# Reviewing nanobody swaps against ribosomal protein bS16

The site on bS16, a small ribosomal subunit protein from Enterobacterales, posed a problem of mixed chemistry. Its helices and loops placed charged and amide side chains beside glycines and aliphatic residues, so a binder had to cover nonpolar surface without stranding polar groups away from water.

Target sequence: MVRIRLALYGTKKRPFYKMVVADSRFSRDGRFIEKLGHFNPVSKCQNSTLKLNLNRIEYWQGKGAQISKRSQKLIKLFNKKEDTV

Starting nanobody: EVQLVESGGGVVQPGGSLRLSCVASRIKFEKTSMAWYRQTPGNQRDWLATIFRSGSITYADSVKGRFTVSRDNAKNTVYLQMNSLRPEDTALYYCRDLLYLYWGQGTLVTVSS

All structures and effects described here were computed, not measured. Numbering is sequential along each chain rather than by an antibody scheme. Every swap was made in the binder, on the best design so far, called the parent sequence.

## Phe52 to Val

Phe52, in CDR2, lay against the target's Glu58, Tyr59 and Gly62. With valine there, the binder's predicted hold was far looser. No reliable pose emerged, but a short, branched side chain probably could not cover the same stretch of helix.

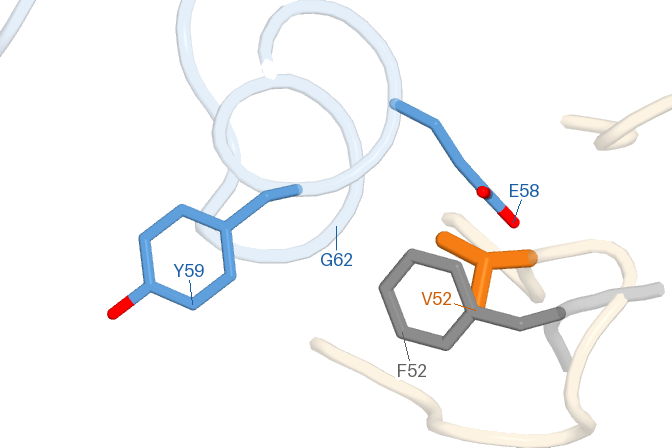
Phe52 (gray) to Val (orange), with target residues Glu58, Tyr59 and Gly62 in blue. Each close-up shows one of several predicted models, with close polar atoms joined by dashes; the text follows the consensus of the predictions, so the two can differ.

## Phe52 to Thr

Threonine replaced the same ring over the target's Glu58, Tyr59 and Gly62. In silico, affinity declined steeply relative to the parent sequence. The binder again could not be placed with confidence, suggesting that a small side chain, polar or not, was a poor substitute for the aromatic face.

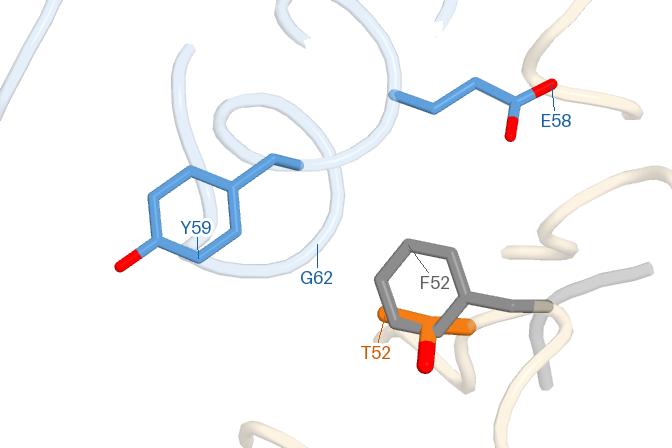
Phe52 to Thr, with the target's Glu58, Tyr59 and Gly62.

## Leu99 to Arg

Leu99, in CDR3, touched the target's Asn79 and hydrogen-bonded to it through the backbone. After the swap to arginine, the modelled interface was more stable, and this variant became the parent sequence. Arg99 kept the backbone bond, added a side-chain bond to Asn79 and reached the target's Leu54. A long stem with a polar tip plausibly suited this mixed surface.

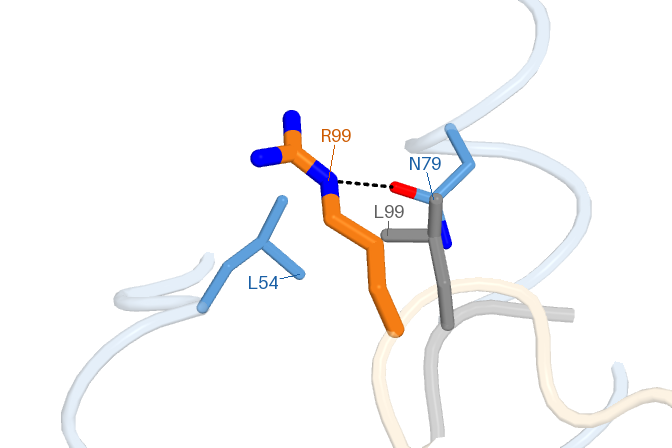
Leu99 to Arg, with the target's Leu54 and Asn79.

## Thr58 to Asp

The binder's Thr58, in CDR2, hydrogen-bonded to the backbone of target Gly62. If tested, the aspartate variant would be expected to come out level with the parent sequence, and it was not kept. Asp58 traded that bond for a salt bridge with target Lys63, while binder Arg99 lost its side-chain bond to target Asn79. Gains and losses may have cancelled.

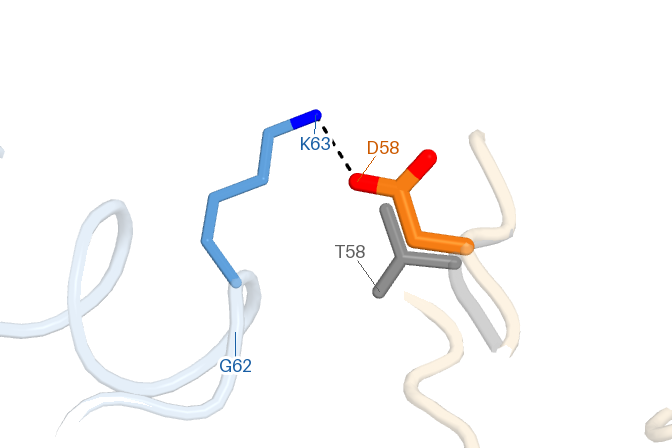
Thr58 to Asp, with the target's Gly62 and Lys63.

## Leu98 to Arg

Leu98, in CDR3, rested on the target's Gln61 and bonded to it through the backbone. The arginine variant showed a large loss in predicted affinity. It had no dependable pose; a long, charged side chain may have been hard to accommodate against the helix.

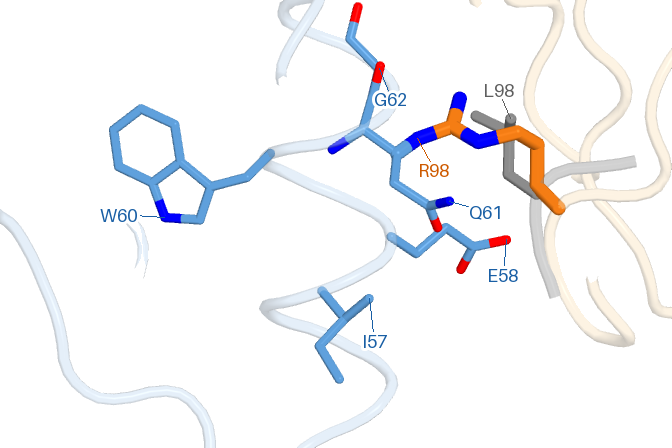
Leu98 to Arg, with the target's Ile57, Glu58, Trp60, Gln61 and Gly62.

## Leu101 to Phe

Leu101, in CDR3, nestled among the target's Ile67, Gln72 and Ile75. Changing it to phenylalanine loosened the predicted hold. The ring additionally reached target Gln61 and Lys76, but its neighbors changed partners. Binder Arg96 switched from target Gln72 to Gln61, and binder Arg99 exchanged its side-chain bond to target Asn79 for a salt bridge with Asp83. The extra bulk probably disturbed the loop's fit.

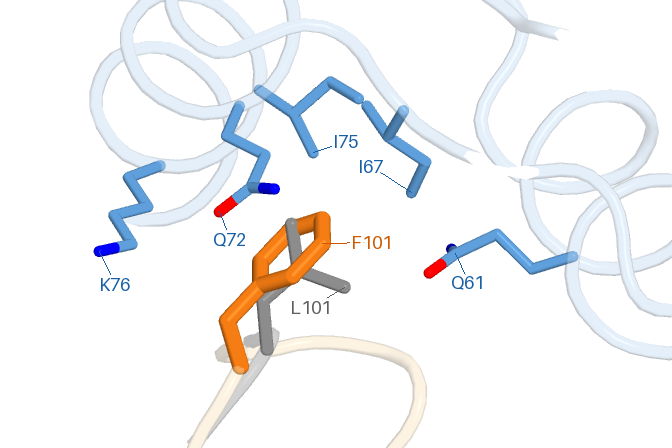
Leu101 to Phe, with the target's Gln61, Ile67, Gln72, Ile75 and Lys76.

## Ser33 to Arg and Thr58 to Tyr

Arginine replaced Ser33, a CDR1 residue that touched and hydrogen-bonded to target Glu58, while tyrosine replaced Thr58, which bonded to the backbone of target Gly62. Computed affinity fell far below that of the parent sequence. The pose was uncertain, and although crowding seemed plausible, neither swap could be singled out.

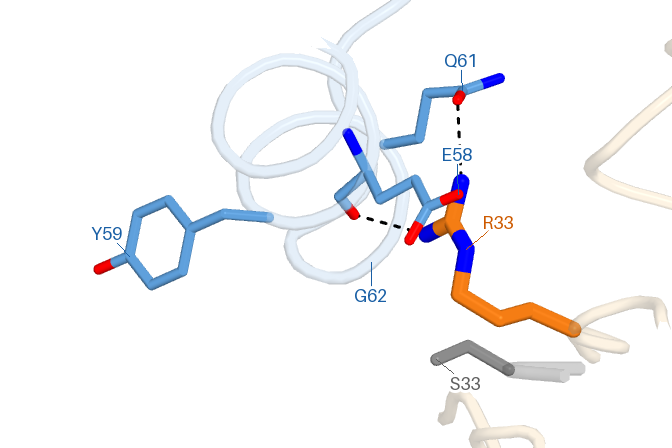
Ser33 to Arg, with the target's Glu58, Tyr59, Gln61 and Gly62.

## Thr32 to Val

Thr32, in CDR1, had no consistent contact with the target. With valine, the interface was predicted to be more stable, and the swap was carried forward. Val32 only grazed target Glu58, so contacts did not explain the gain. Replacing a hydroxyl with a methyl may have helped the loop settle.

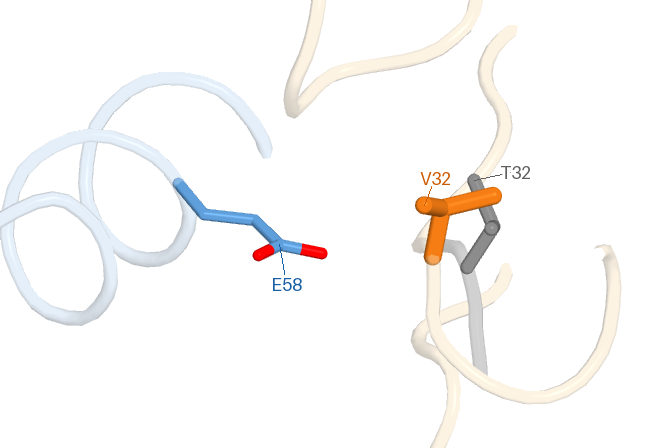
Thr32 to Val, with the target's Glu58.

## Val32 to Gly and Leu101 to Met

Glycine replaced Val32, which brushed target Glu58, and methionine replaced Leu101, which met target Ile67, Gln72 and Ile75. The prediction put this variant far behind the parent sequence. Both positions kept their contacts, leaving the loss unexplained. Either swap could have added costly flexibility.

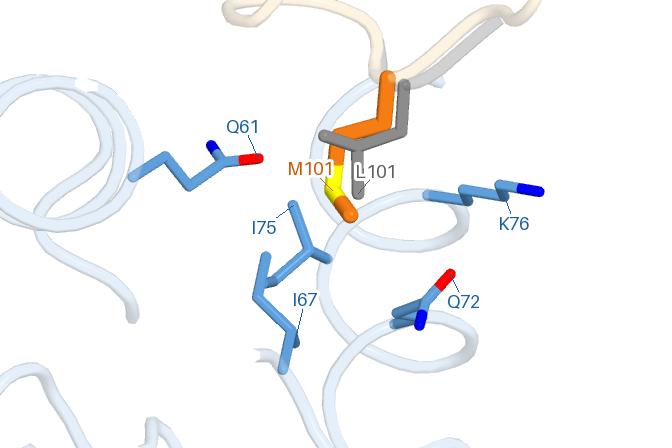
Leu101 to Met, with the target's Gln61, Ile67, Gln72, Ile75 and Lys76.

## Arg96 to Thr

Arg96, in CDR3, hydrogen-bonded to the target's Gln72. The threonine variant registered a loss in computed affinity. Thr96 made no lasting target contact, and binder Leu98 lost its backbone bond to target Gln61. Arginine may therefore have both reached the target and positioned the loop.

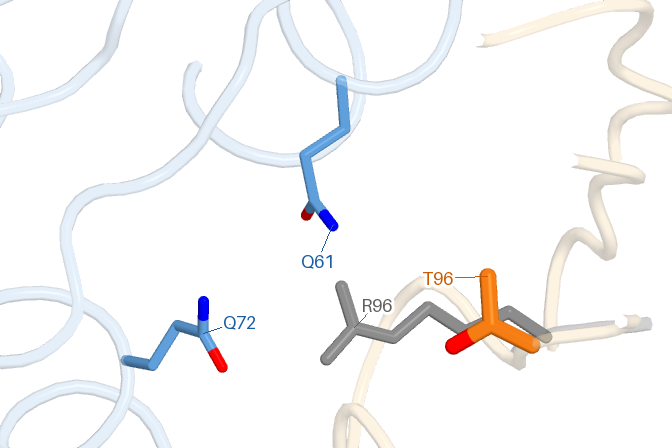
Arg96 to Thr, with the target's Gln61 and Gln72.

## Arg96 to Gln

The same arginine, partner to target Gln72, was changed to glutamine. The modelled effect was a looser hold. Although longer than threonine, glutamine also found no steady partner, and the bond from binder Leu98 to target Gln61 again disappeared. Polarity apparently did not suffice without arginine's reach or charge.

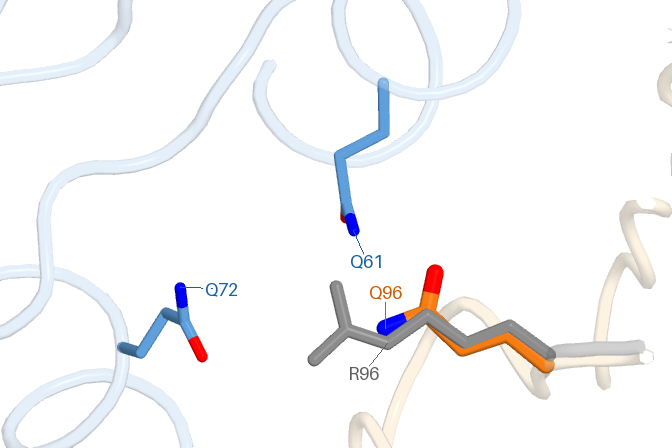
Arg96 to Gln, with the target's Gln61 and Gln72.

## Tyr100 to Phe

Tyr100, in CDR3, leaned on the target's Asn79 and Asp83. In silico, the phenylalanine variant's affinity was on par with the parent sequence, which was retained. The ring still met Asn79 but no longer Asp83, suggesting that the hydroxyl contributed little.

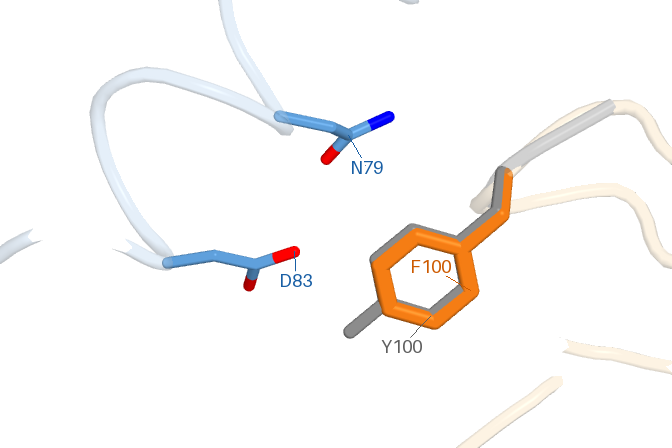
Tyr100 to Phe, with the target's Asn79 and Asp83.

## Arg99 to Tyr

In the parent sequence, Arg99 touched target Leu54 and made a backbone bond to target Asn79. With tyrosine, the modelled interface was less stable. Tyr99 kept that bond, lay against Asn79 and Asp83 of the target, and hydrogen-bonded to Asp83. However, it left Leu54, and binder Tyr100 lost contact with Asn79. The new contacts probably did not repay those losses.

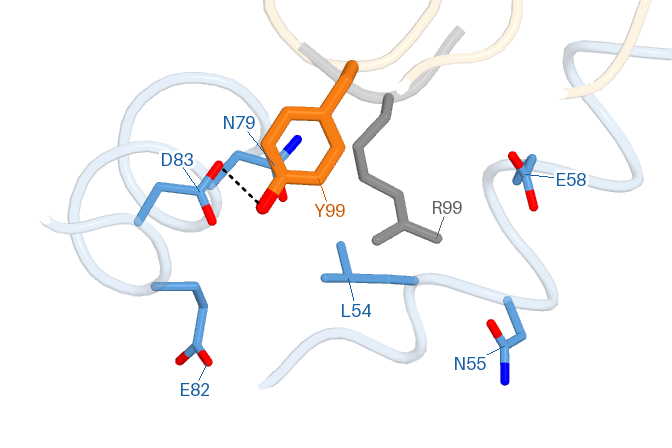
Arg99 to Tyr, with the target's Leu54, Asn55, Glu58, Asn79, Glu82 and Asp83.

## Leu101 to Glu

Glutamate took the place of Leu101 against the target's Ile67, Gln72 and Ile75. In a test, this variant would be expected to trail the parent sequence by a wide margin. Glu101 hydrogen-bonded to target Gln61 and Gln72 but lost Ile67. Binder Arg96 moved from Gln72 to Gln61, and binder Leu98 lost its backbone bond. A carboxylate was probably costly beside the isoleucines and competed for its neighbors' partners.

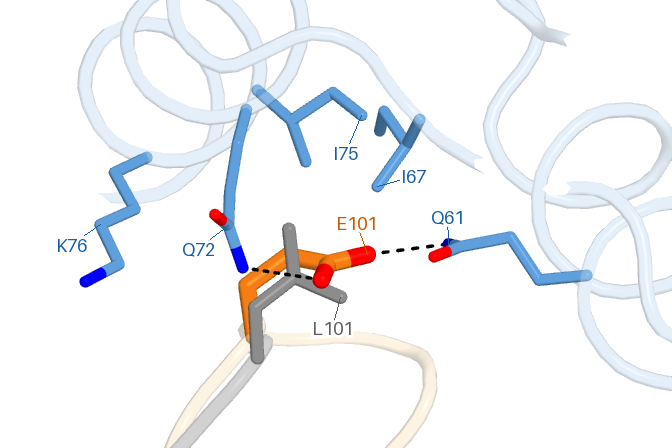
Leu101 to Glu, with the target's Gln61, Ile67, Gln72, Ile75 and Lys76.

## Ser33 to Ala and Arg53 to Ser

Alanine replaced Ser33, which bonded to target Glu58 through both backbone and side chain. Serine replaced Arg53 of CDR2, which formed a salt bridge with Glu58 and a hydrogen bond with target Asn55. The pair gave a gain in predicted affinity, and both swaps entered the parent sequence.

Ala33 retained the backbone bond and packing against Glu58, while Ser53 made no persistent contact. Losing polar contacts did not itself explain the gain, and neither swap was tried alone. They may have freed Asn55 and Glu58 for another partner, such as binder Arg99.

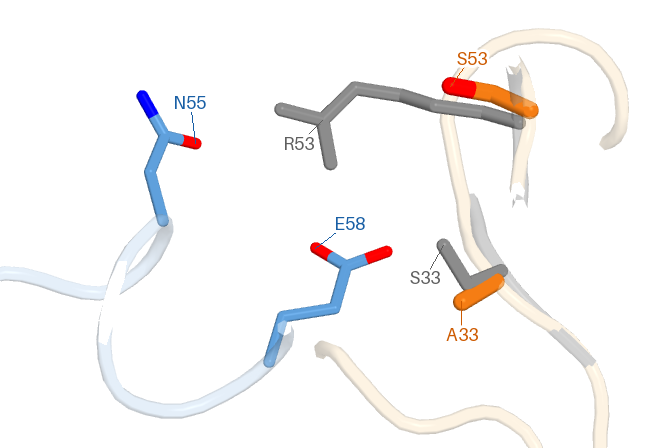
Ser33 to Ala and Arg53 to Ser, with the target's Asn55 and Glu58.

## Arg96 to Leu and Leu98 to Lys

Arg96, bonded to target Gln72, became leucine, and Leu98, seated on target Gln61, became lysine. The predicted hold was far looser. No trustworthy pose was found. The result echoed earlier losses at both positions, although the two contributions could not be separated.

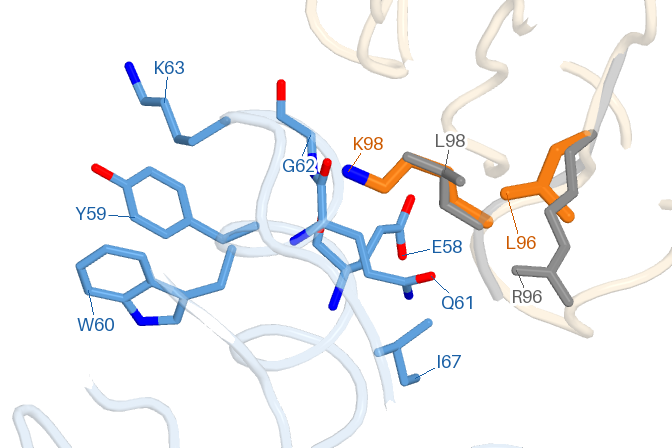
Arg96 to Leu and Leu98 to Lys, laid onto the earlier design's pose, with target residues Glu58 through Lys63 and Ile67.

## Leu98 to Asn

Leu98, with its packing and backbone bond to target Gln61, was swapped for asparagine. Computed affinity declined sharply from that of the parent sequence. Both contacts survived, although binder Arg96 shifted from target Gln72 to Gln61. Together with the arginine and lysine variants, this suggested that position 98 needed a nonpolar side chain.

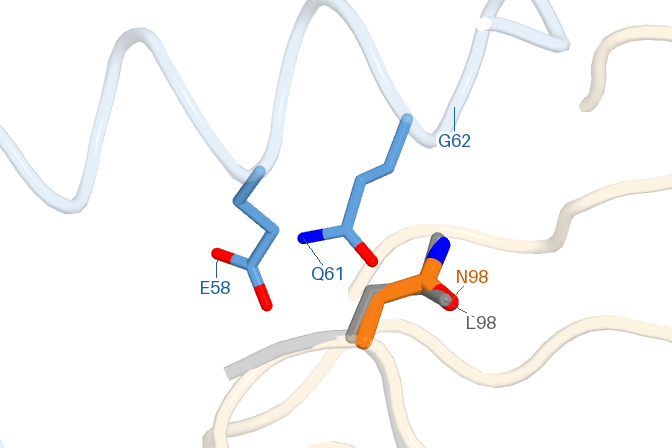
Leu98 to Asn, with the target's Glu58, Gln61 and Gly62.

## Thr32 to Val, Ser33 to Ala, Arg53 to Ser and Leu99 to Arg

The best design carried these four swaps and was predicted to bind far better than the starting nanobody.

Final sequence: EVQLVESGGGVVQPGGSLRLSCVASRIKFEKVAMAWYRQTPGNQRDWLATIFSSGSITYADSVKGRFTVSRDNAKNTVYLQMNSLRPEDTALYYCRDLRYLYWGQGTLVTVSS

In its confidently modelled interface, binder Arg99 retained its contacts with target Leu54 and Asn79. It also hydrogen-bonded to target Asn55 and formed a salt bridge with target Glu58, the former partners of binder Arg53.

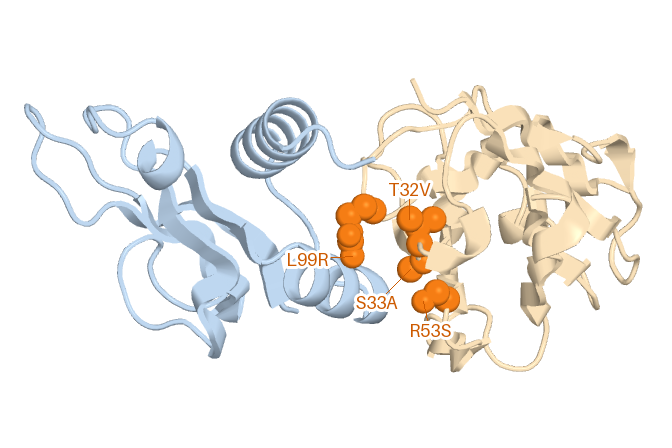
The final complex, with the target pale blue, the binder pale orange and the side chains that differ from the start as orange spheres.

## What this target wants from a binder

The predictions favored a CDR3 that combined arginines with leucines. Arg96 reached target Gln72, and Arg99 spanned target Leu54, Asn55, Glu58 and Asn79. Leu98 covered target Gln61, while Leu101 fitted against target Gln72 and Ile75. Either tyrosine or phenylalanine served at position 100.

Elsewhere, they favored the binder's aromatic Phe52 over target Gly62, whose backbone bonded to binder Thr50 and Thr58, with aspartate tolerated at 58. Framework Trp47 covered target Lys63 and Gly64, although neither it nor Thr50 was varied. Valine was preferred at binder position 32, as were the small Ala33 and Ser53 as a pair.

The predictions argued against small branched residues at 52, shorter replacements for Arg96, polar or charged residues at 98, tyrosine at 99, and an aromatic ring or an acid at 101. Added contacts alone were a poor guide, particularly when they cost neighboring residues their partners.